The target is the large ribosomal subunit protein uL10 from Spirochaetota, possibly one domain of it.

Target sequence: MPSKKNKEALVQLDKVLNQYPDFFITEFRGLTVADITGLRTKLRETGCVYQIVKNNILKIALNNKSIAELDSVLVGPNAVLFAADPISAAKVLKEFLKEKANTDKLKIKAGVSEGKIVDSAYINQLGDLPSKEELLSRLLRVLNNPVQKLAVALKAIADKEEQ

Starting nanobody, numbered like the target from its first residue: EVQLVESGGGLVQTGDSLRLSCAASGSISRYSSMAWFRQAPGKQRELVARVFGSGYERYADFAKVRFTISRDTAKQTVYLQMSSLRPEDTAVYYCAVEDPDEDYWGQGTQVTVSS

The two are predicted to dock like this:
Amino acid sequence: MPSKKNKEALVQLDKVLNQYPDFFITEFRGLTVADITGLRTKLRETGCVYQIVKNNILKIALNNKSIAELDSVLVGPNAVLFAADPISAAKVLKEFLKEKANTDKLKIKAGVSEGKIVDSAYINQLGDLPSKEELLSRLLRVLNNPVQKLAVALKAIADKEEQ
Amino acid sequence: EVQLVESGGGLVQTGDSLRLSCAASGSISRYSSMAWFRQAPGKQRELVARVFGSGYERYADFAKVRFTISRDTAKQTVYLQMSSLRPEDTAVYYCAVEDPDEDYWGQGTQVTVSS
């Protein structure tokens, strides 16, 4: 397994995983260096770190933390988005992928959020959630309505109030 | 070079509150996280709370209800407001400035909570 360079990469990756327990694994499929740099810069503004990682090193780092469920997604060229705020990070990814030039250049594969393994569908749903400020603003407008726990119910209430 | 100076520790009684401060000298990145860790005698150092450069806050489970982290970016200062202190909160509390490449640590400040 470890060359000296690989041991150093594992130590660095362990450090970042300790700082950022929430992360998303993405596969890049033809992104240029300029594309990745631009995405990395936008992500840094939300407090996130975006790193290209070697799959074997990531596998070891995750297994050391008892996370083996992600082994099957560690194929192909991956980069990890280490998220300070998973909602903000997911929003940046969704905005990046809305541009037609980028749609096929990056795939959200899986991740960990709040200690749970999450898939790409969940991560996309995070990007649809209102920001904390937006949610508080909506609640102030609809204080007289009963609050329901389901996310769909919250959206229905908000849409209903704007009529 | 970054140096960290903690303050606000001391001896208090169960149920009391304390506010810890940590000021960073030198220039730190606006993307850096600032964090509080603690280490009780004979135990490993553990995270208490972290505030990311974006302002997003995370807490250890034991701290979620009783402790609040905050950051003054202009002063490069992080605070830990601790309330409802218990004897098990007795520890040396360390301030850290964190980047993926390099961490800086303070000297620690002792917090002792008596019965």
């Amino acid at each position: 397994m470890p060359s000296k360079k690989n041991k150093e990469a594992l130590v660095q990756l362990d450090k970042v995983l300790n700082q950022y327990p929430d992360f998303f694994i993405t596969e890049f499929r033809g992104l240029t260096v300029a594309d990745i740099t631009g995405l990395r810069t936008k992500l840094r503004e939300t407090g996130c770190v975006y790193q290209i990682v070697k799959n074997n090193i990531l596998k070891i780092a995750l297994n050391n933390k008892s996370i083996a469920e992600l082994d099957s997604v560690l194929v192909g060229p991956n980069a990890v988005l280490f998220a300070a705020d998973p909602i903000s990070a997911a929003k940046v990814l969704k905005e990046f992928l809305k541009e037609k030039a980028n749609t096929d250049k990056l795939k959200i594969k899986a991740g960990v959020s709040e200690g749970k393994i999450v898939d790409s569908a969940y991560i996309n749903q995070l990007g649809d959630l209102p920001s904390k400020e937006e949610l508080l603003s909506r609640l102030l407008r609809v204080l007289n309505n009963p609050v329901q726990k389901l996310a769909v119910a919250l959206k229905a209430i908000a849409d209903k109030e704007e009529q | 070079e970054v140096q960290l100076v903690e303050s606000g520790g001391g001896l208090v009684q169960t149920g009391d509150s304390l506010r810890l401060s940590c000021a960073a000298s030198g220039s730190i990145s606006r993307y850096s996280s600032m964090a509080w860790f603690r280490q009780a005698p004979g135990k490993q150092r553990e995270l208490v709370a972290r505030v990311f450069g974006s302002g997003y806050e995370r807490y250890a489970d034991f701290a979620k209800v009783r402790f609040t982290i905050s950051r003054d970016t202009a002063k490069q200062t992080v605070y830990l407001q601790m309330s409802s202190l218990r004897p098990e909160d007795t520890a040396v509390y360390y301030c850290a400035v964190e980047d993926p490449d390099e961490d800086y640590w303070g000297q620690g400040t002792q917090v002792t909570v008596s019965s």

Every structure here is modelled, and whether a mutation strengthens, weakens or maintains binding is likewise a computed judgement, not a measurement.

## Trial 1: S54G

The mutation S54G, in CDR2, is superior by the score, and the new design becomes the baseline. S54 hydrogen-bonds through its side chain to the backbone of target T46 and rests against that residue. G54 has no side chain to do either, and keeps only a glancing approach to target E45, T46 and G47. The contacts therefore don't explain the gain; perhaps this spot simply favors a very small residue.

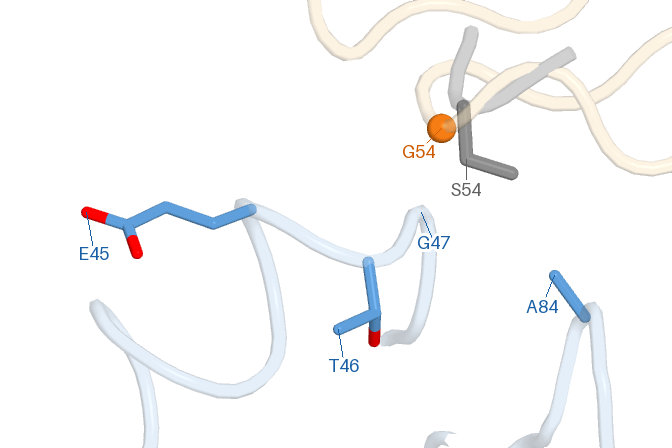
S54G in close-up, with the old side chain gray, the new one orange and target residues E45, T46, G47 and A84 blue. Each close-up shows one of several predicted models, with close polar atoms joined by dashes; the text follows the consensus of the predictions, so the two can differ.

## Trial 2: Y56F/D99W

Y56F in CDR2 and D99W in CDR3 are made together. Predicted affinity is essentially unchanged, so the baseline stays as it was, with Y56 and D99. F56 lies against target A84 and D85 just as Y56 does, and W99 keeps the hydrogen bond that D99 makes from its backbone to target K15. The likely reason for the tie is that both mutations preserve the existing contacts: an aromatic ring remains at 56, and the bond at 99 doesn't come from the side chain.

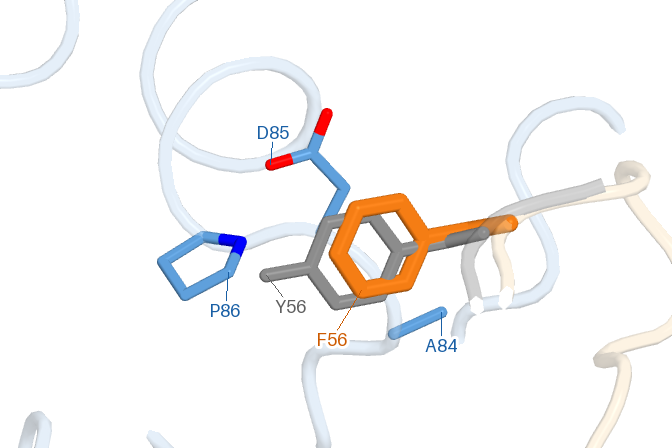
Y56F in close-up, with target residues A84, D85 and P86.

## Trial 3: D103T

D103T, in CDR3, ranks higher than the baseline and replaces it. D103 forms a salt bridge with target K15; T103 is uncharged but still hydrogen-bonds to that lysine. Elsewhere, the backbone hydrogen bond from the binder's P100 to K15 disappears. On paper this looks like a loss, so the contacts don't account for the improvement. They show only that a polar, uncharged side chain can take over the link to K15.

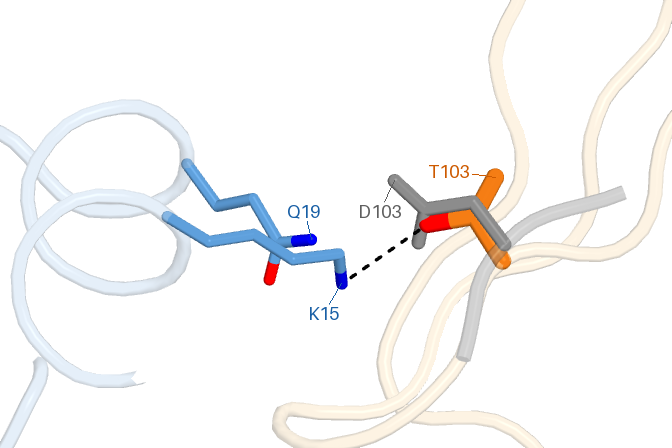
D103T in close-up, with target residues K15 and Q19.

## Trial 4: R58D

The mutation R58D, in CDR2, is expected to reduce affinity greatly, and the baseline stands. R58 forms a salt bridge with target D22, hydrogen-bonds through its side chain to the backbone of A84 and lies against P21. For D58 the model offers no pose reliable enough to read contacts from. Charge suggests a reason: the mutation would put a negative side chain where a positive one had faced the acidic D22, turning attraction into repulsion.

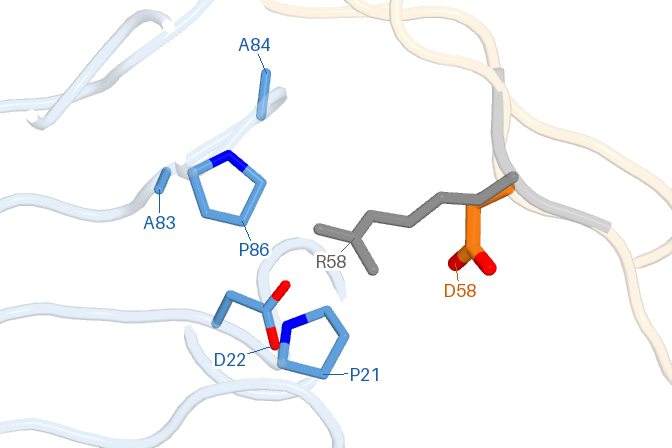
R58D laid onto the earlier design's pose, with target residues P21, D22, A83, A84 and P86.

## Trial 5: R30F/T103V

R30F in CDR1 is paired with T103V in CDR3. Computed binding goes down sharply, and the baseline is kept. R30 makes a backbone hydrogen bond to target R44, while T103 hydrogen-bonds to K15. Neither replacement can be placed with confidence. Valine's side chain cannot form a hydrogen bond, so losing the K15 link may contribute, but the pair doesn't show how much each mutation matters.

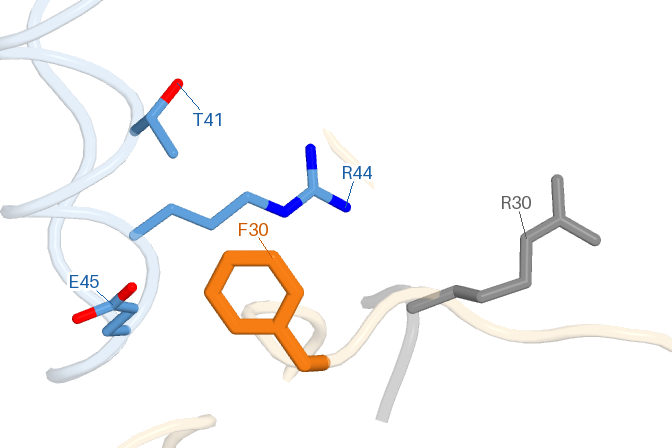
R30F laid onto the earlier design's pose, with target residues T41, R44 and E45.

## Trial 6: G54N

G54N returns to the CDR2 position changed in the first trial, and it ranks far lower than the baseline, which remains in place. G54 only skims target E45, T46 and G47. N54 is bulkier and polar, but its predicted placement is too uncertain to interpret. Since serine is workable here and glycine ranks above it, limited room for a larger side chain is a plausible reason.

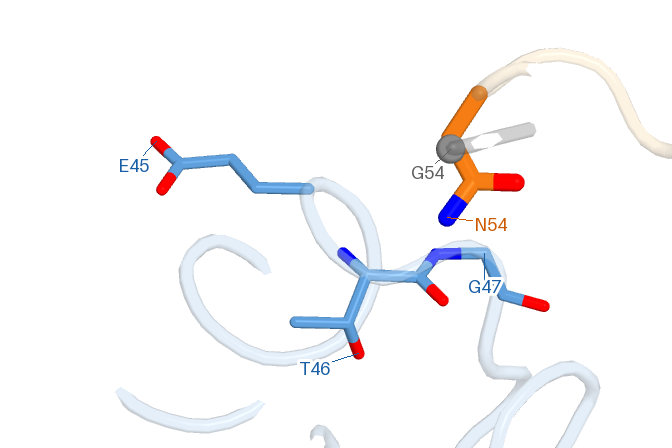
G54N in close-up, with target residues E45, T46 and G47.

## Trial 7: T103G

With T103G, in CDR3, predicted affinity decreases by a large margin, so T103 stays in the baseline. T103 hydrogen-bonds to target K15, whereas G103 holds no lasting contact with the target. Glycine has no side chain with which to replace that bond, which probably explains at least part of the drop.

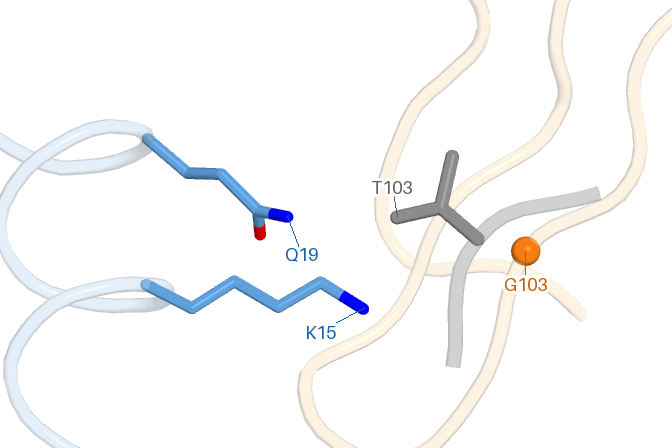
T103G in close-up, with target residues K15 and Q19.

## Trial 8: G53N/Y56M

Two CDR2 mutations, G53N and Y56M, are tested together. The double mutant is far inferior by the score, and the baseline holds. G53 shares a backbone-to-backbone hydrogen bond with target G47, and Y56 lies against A84 and D85. The variant's pose is too unsure to say what N53 or M56 touches. Methionine lacks the aromatic ring that Y56F retained, a possible factor, but the two effects cannot be separated.

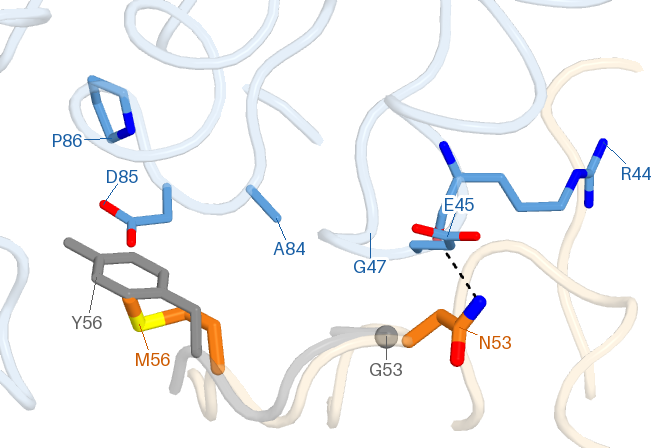
G53N and Y56M in close-up, with target residues R44, E45, G47, A84, D85 and P86.

## Trial 9: P100I

P100I, in CDR3, is expected to reduce affinity, though less drastically than the mutations just before it. The baseline doesn't change. P100 nestles against target V49; I100 does the same and also reaches V16. More greasy contact thus fails to bring a better rank. Proline's rigidity may help the loop keep its shape, something a contact list wouldn't show.

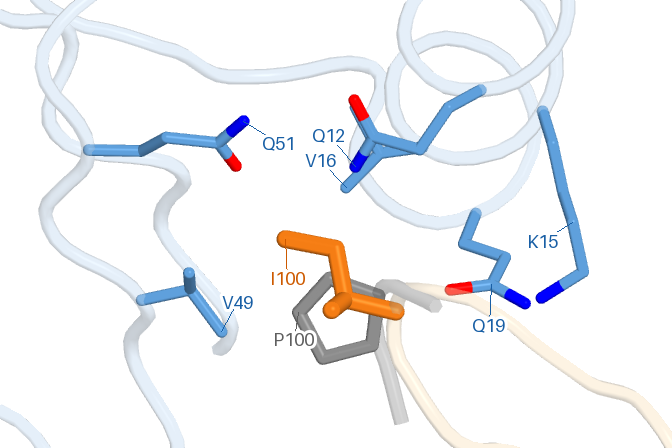
P100I in close-up, with target residues Q12, K15, V16, Q19, V49 and Q51.

## Trial 10: F52Y/E102L

F52Y in CDR2 comes with E102L in CDR3. Computed binding goes up by a wide margin, and the double mutant becomes the baseline. Y52 keeps F52's packing against target Y20 and A84, and adds a side-chain hydrogen bond to the backbone of Q19. At 102, both glutamate and leucine only graze K15. The new bond at 52 is a likely contributor, but without the single mutants the credit remains shared.

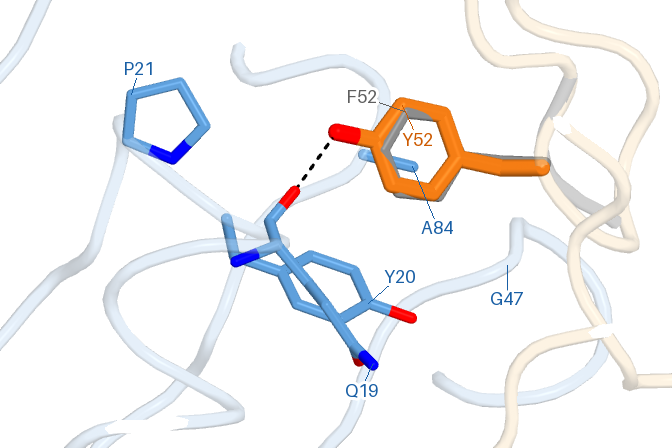
F52Y in close-up, with target residues Q19, Y20, P21, G47 and A84.

## Trial 11: D99Q

D99Q, in CDR3, ranks much lower, leaving the baseline as it is. D99 now makes backbone hydrogen bonds to both K15 and Q19 of the target, but Q99 has no dependable modelled position. Glutamine has a backbone too, so the contacts alone don't explain why the change is so costly.

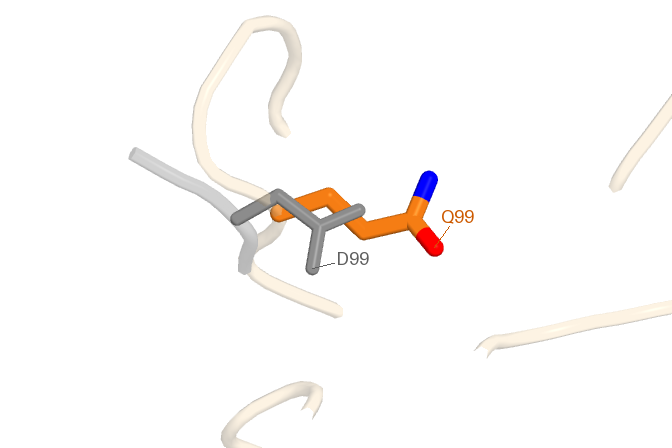
D99Q laid onto the earlier design's pose, with no target residue close enough to be drawn.

## Trial 12: P100L

The mutation P100L, in CDR3, is far inferior by the score, and P100 is retained. Like isoleucine before it, L100 touches target V16 as well as V49. Meanwhile the binder's Y31 loses its packing against R44, and R50 loses its hydrogen bond to the backbone of Q19. Again, a flexible greasy side chain seems a poor substitute for rigid proline, even with an extra contact.

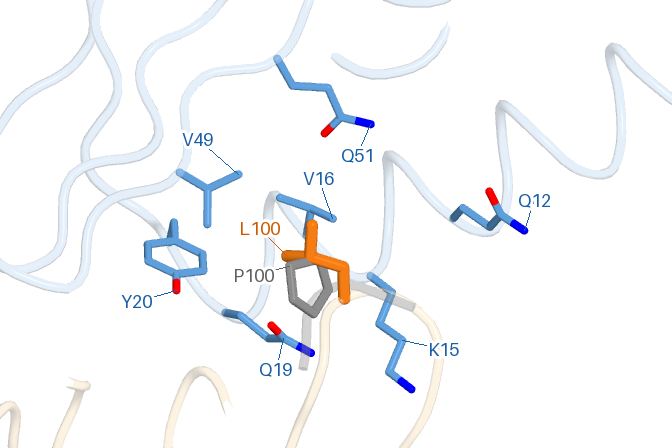
P100L in close-up, with target residues Q12, K15, V16, Q19, Y20, V49 and Q51.

## Trial 13: G53D/Y56L

G53D and Y56L, both in CDR2, are combined. Predicted affinity decreases heavily, and the baseline survives. G53 sits lightly by target G47, and Y56 covers A84 and D85; neither D53 nor L56 receives a trustworthy placement. Leucine is greasy but not aromatic, which may matter at 56, while the added charge at 53 may also hurt. The trial cannot tell them apart.

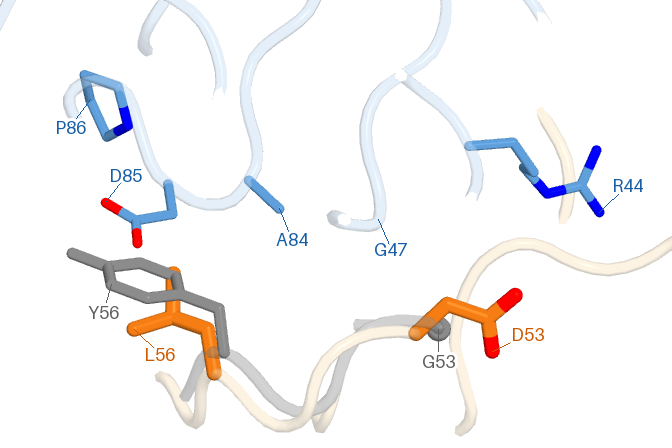
G53D and Y56L in close-up, with target residues R44, G47, A84, D85 and P86.

## Trial 14: Y31E

Y31E, in CDR1, is expected to reduce affinity strongly, so the baseline keeps its tyrosine. Y31 rests against target R44 and E45; E31 stays against R44 but loses E45. The binder's R58 gains packing against D22 and a hydrogen bond to the backbone of A83, evidently not enough to compensate. Glutamate's charge suits R44 but would repel E45, a plausible drawback.

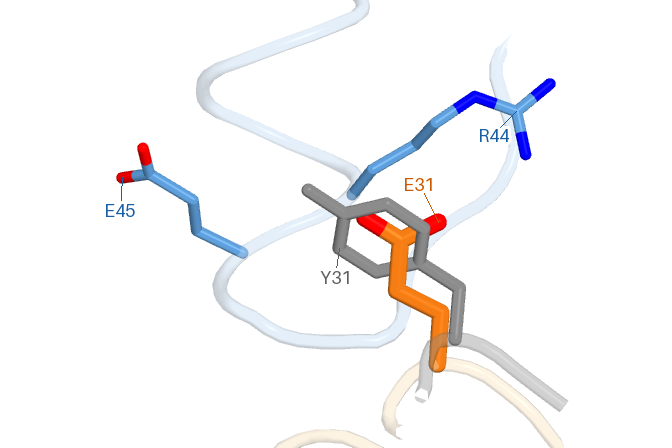
Y31E in close-up, with target residues R44 and E45.

## Trial 15: R50N/D99L

R50N in CDR2 is joined by D99L in CDR3. The pair ranks far below the baseline, which is unchanged. R50 packs against target Q19 and hydrogen-bonds through its side chain to that residue's backbone, while D99 makes its backbone bonds to K15 and Q19. No confident position emerges for N50 or L99. Asparagine is shorter than arginine and may not reach Q19, but the loss cannot be assigned to either mutation.

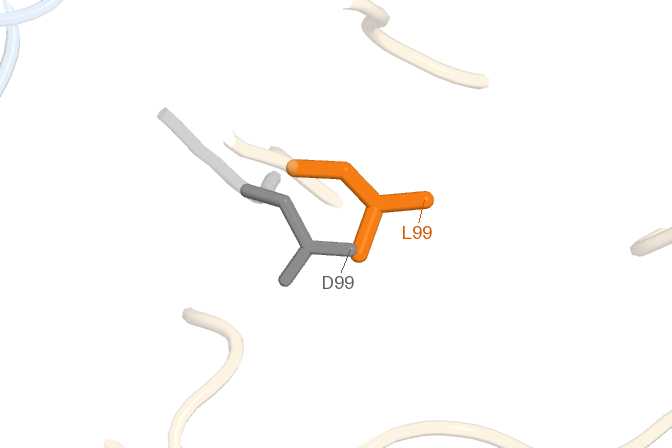
D99L laid onto the earlier design's pose, with no target residue close enough to be drawn.

## Trial 16: D99G

For D99G, in CDR3, computed binding goes down severely, and the baseline is not replaced. The backbone bonds from D99 to target K15 and Q19 have no reliable counterpart in the G99 model. Glycine could in principle make such bonds, so the contacts leave the result unexplained; added loop flexibility is one possibility.

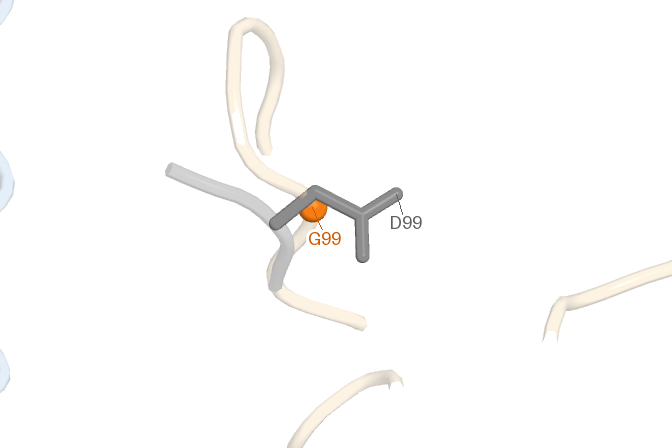
D99G laid onto the earlier design's pose, with no target residue close enough to be drawn.

## The final design

The best design overall is the baseline set in trial 10, carrying S54G/D103T/F52Y/E102L. It ranks far higher than the starting nanobody, and its predicted interface is confident.

Final nanobody sequence: EVQLVESGGGLVQTGDSLRLSCAASGSISRYSSMAWFRQAPGKQRELVARVYGGGYERYADFAKVRFTISRDTAKQTVYLQMSSLRPEDTAVYYCAVEDPDLTYWGQGTQVTVSS

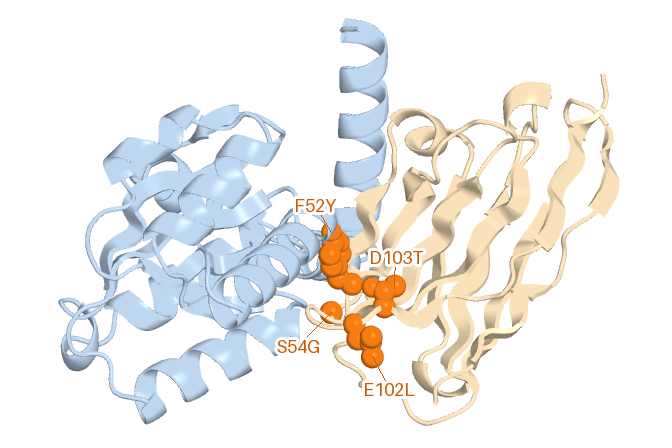
The whole final complex, with the target pale blue, the binder pale orange and the side chains that differ from the start shown as orange spheres.

## What this target wants from a binder

The predictions favor a positive arginine at 58, facing target D22, and discourage an acid there. At 52, an aromatic ring suits Y20 and A84, and tyrosine's added bond to Q19 probably helps, though E102L arrived with it. Position 56 tolerates tyrosine or phenylalanine against A84 and D85; the non-aromatic replacements fared badly, but always alongside a change at G53. That glycine is best left alone until tested singly.

At 54, favor glycine, with serine second, and avoid asparagine. At 31, keep tyrosine beside R44 and E45 rather than glutamate. R50, bonded to Q19, is worth keeping, though its only test was a paired one.

In CDR3, position 103 needs a side chain that can bond to K15: threonine ranks above aspartate, glycine does poorly, and valine fails in a pair. Proline at 100 is preferred to isoleucine or leucine, despite their extra contact with V16. Aspartate at 99 is the safest choice in the final design, since glutamine and glycine each rank far lower; tryptophan was neutral, with Y56F, in an earlier baseline, so that preference may depend on the surrounding sequence.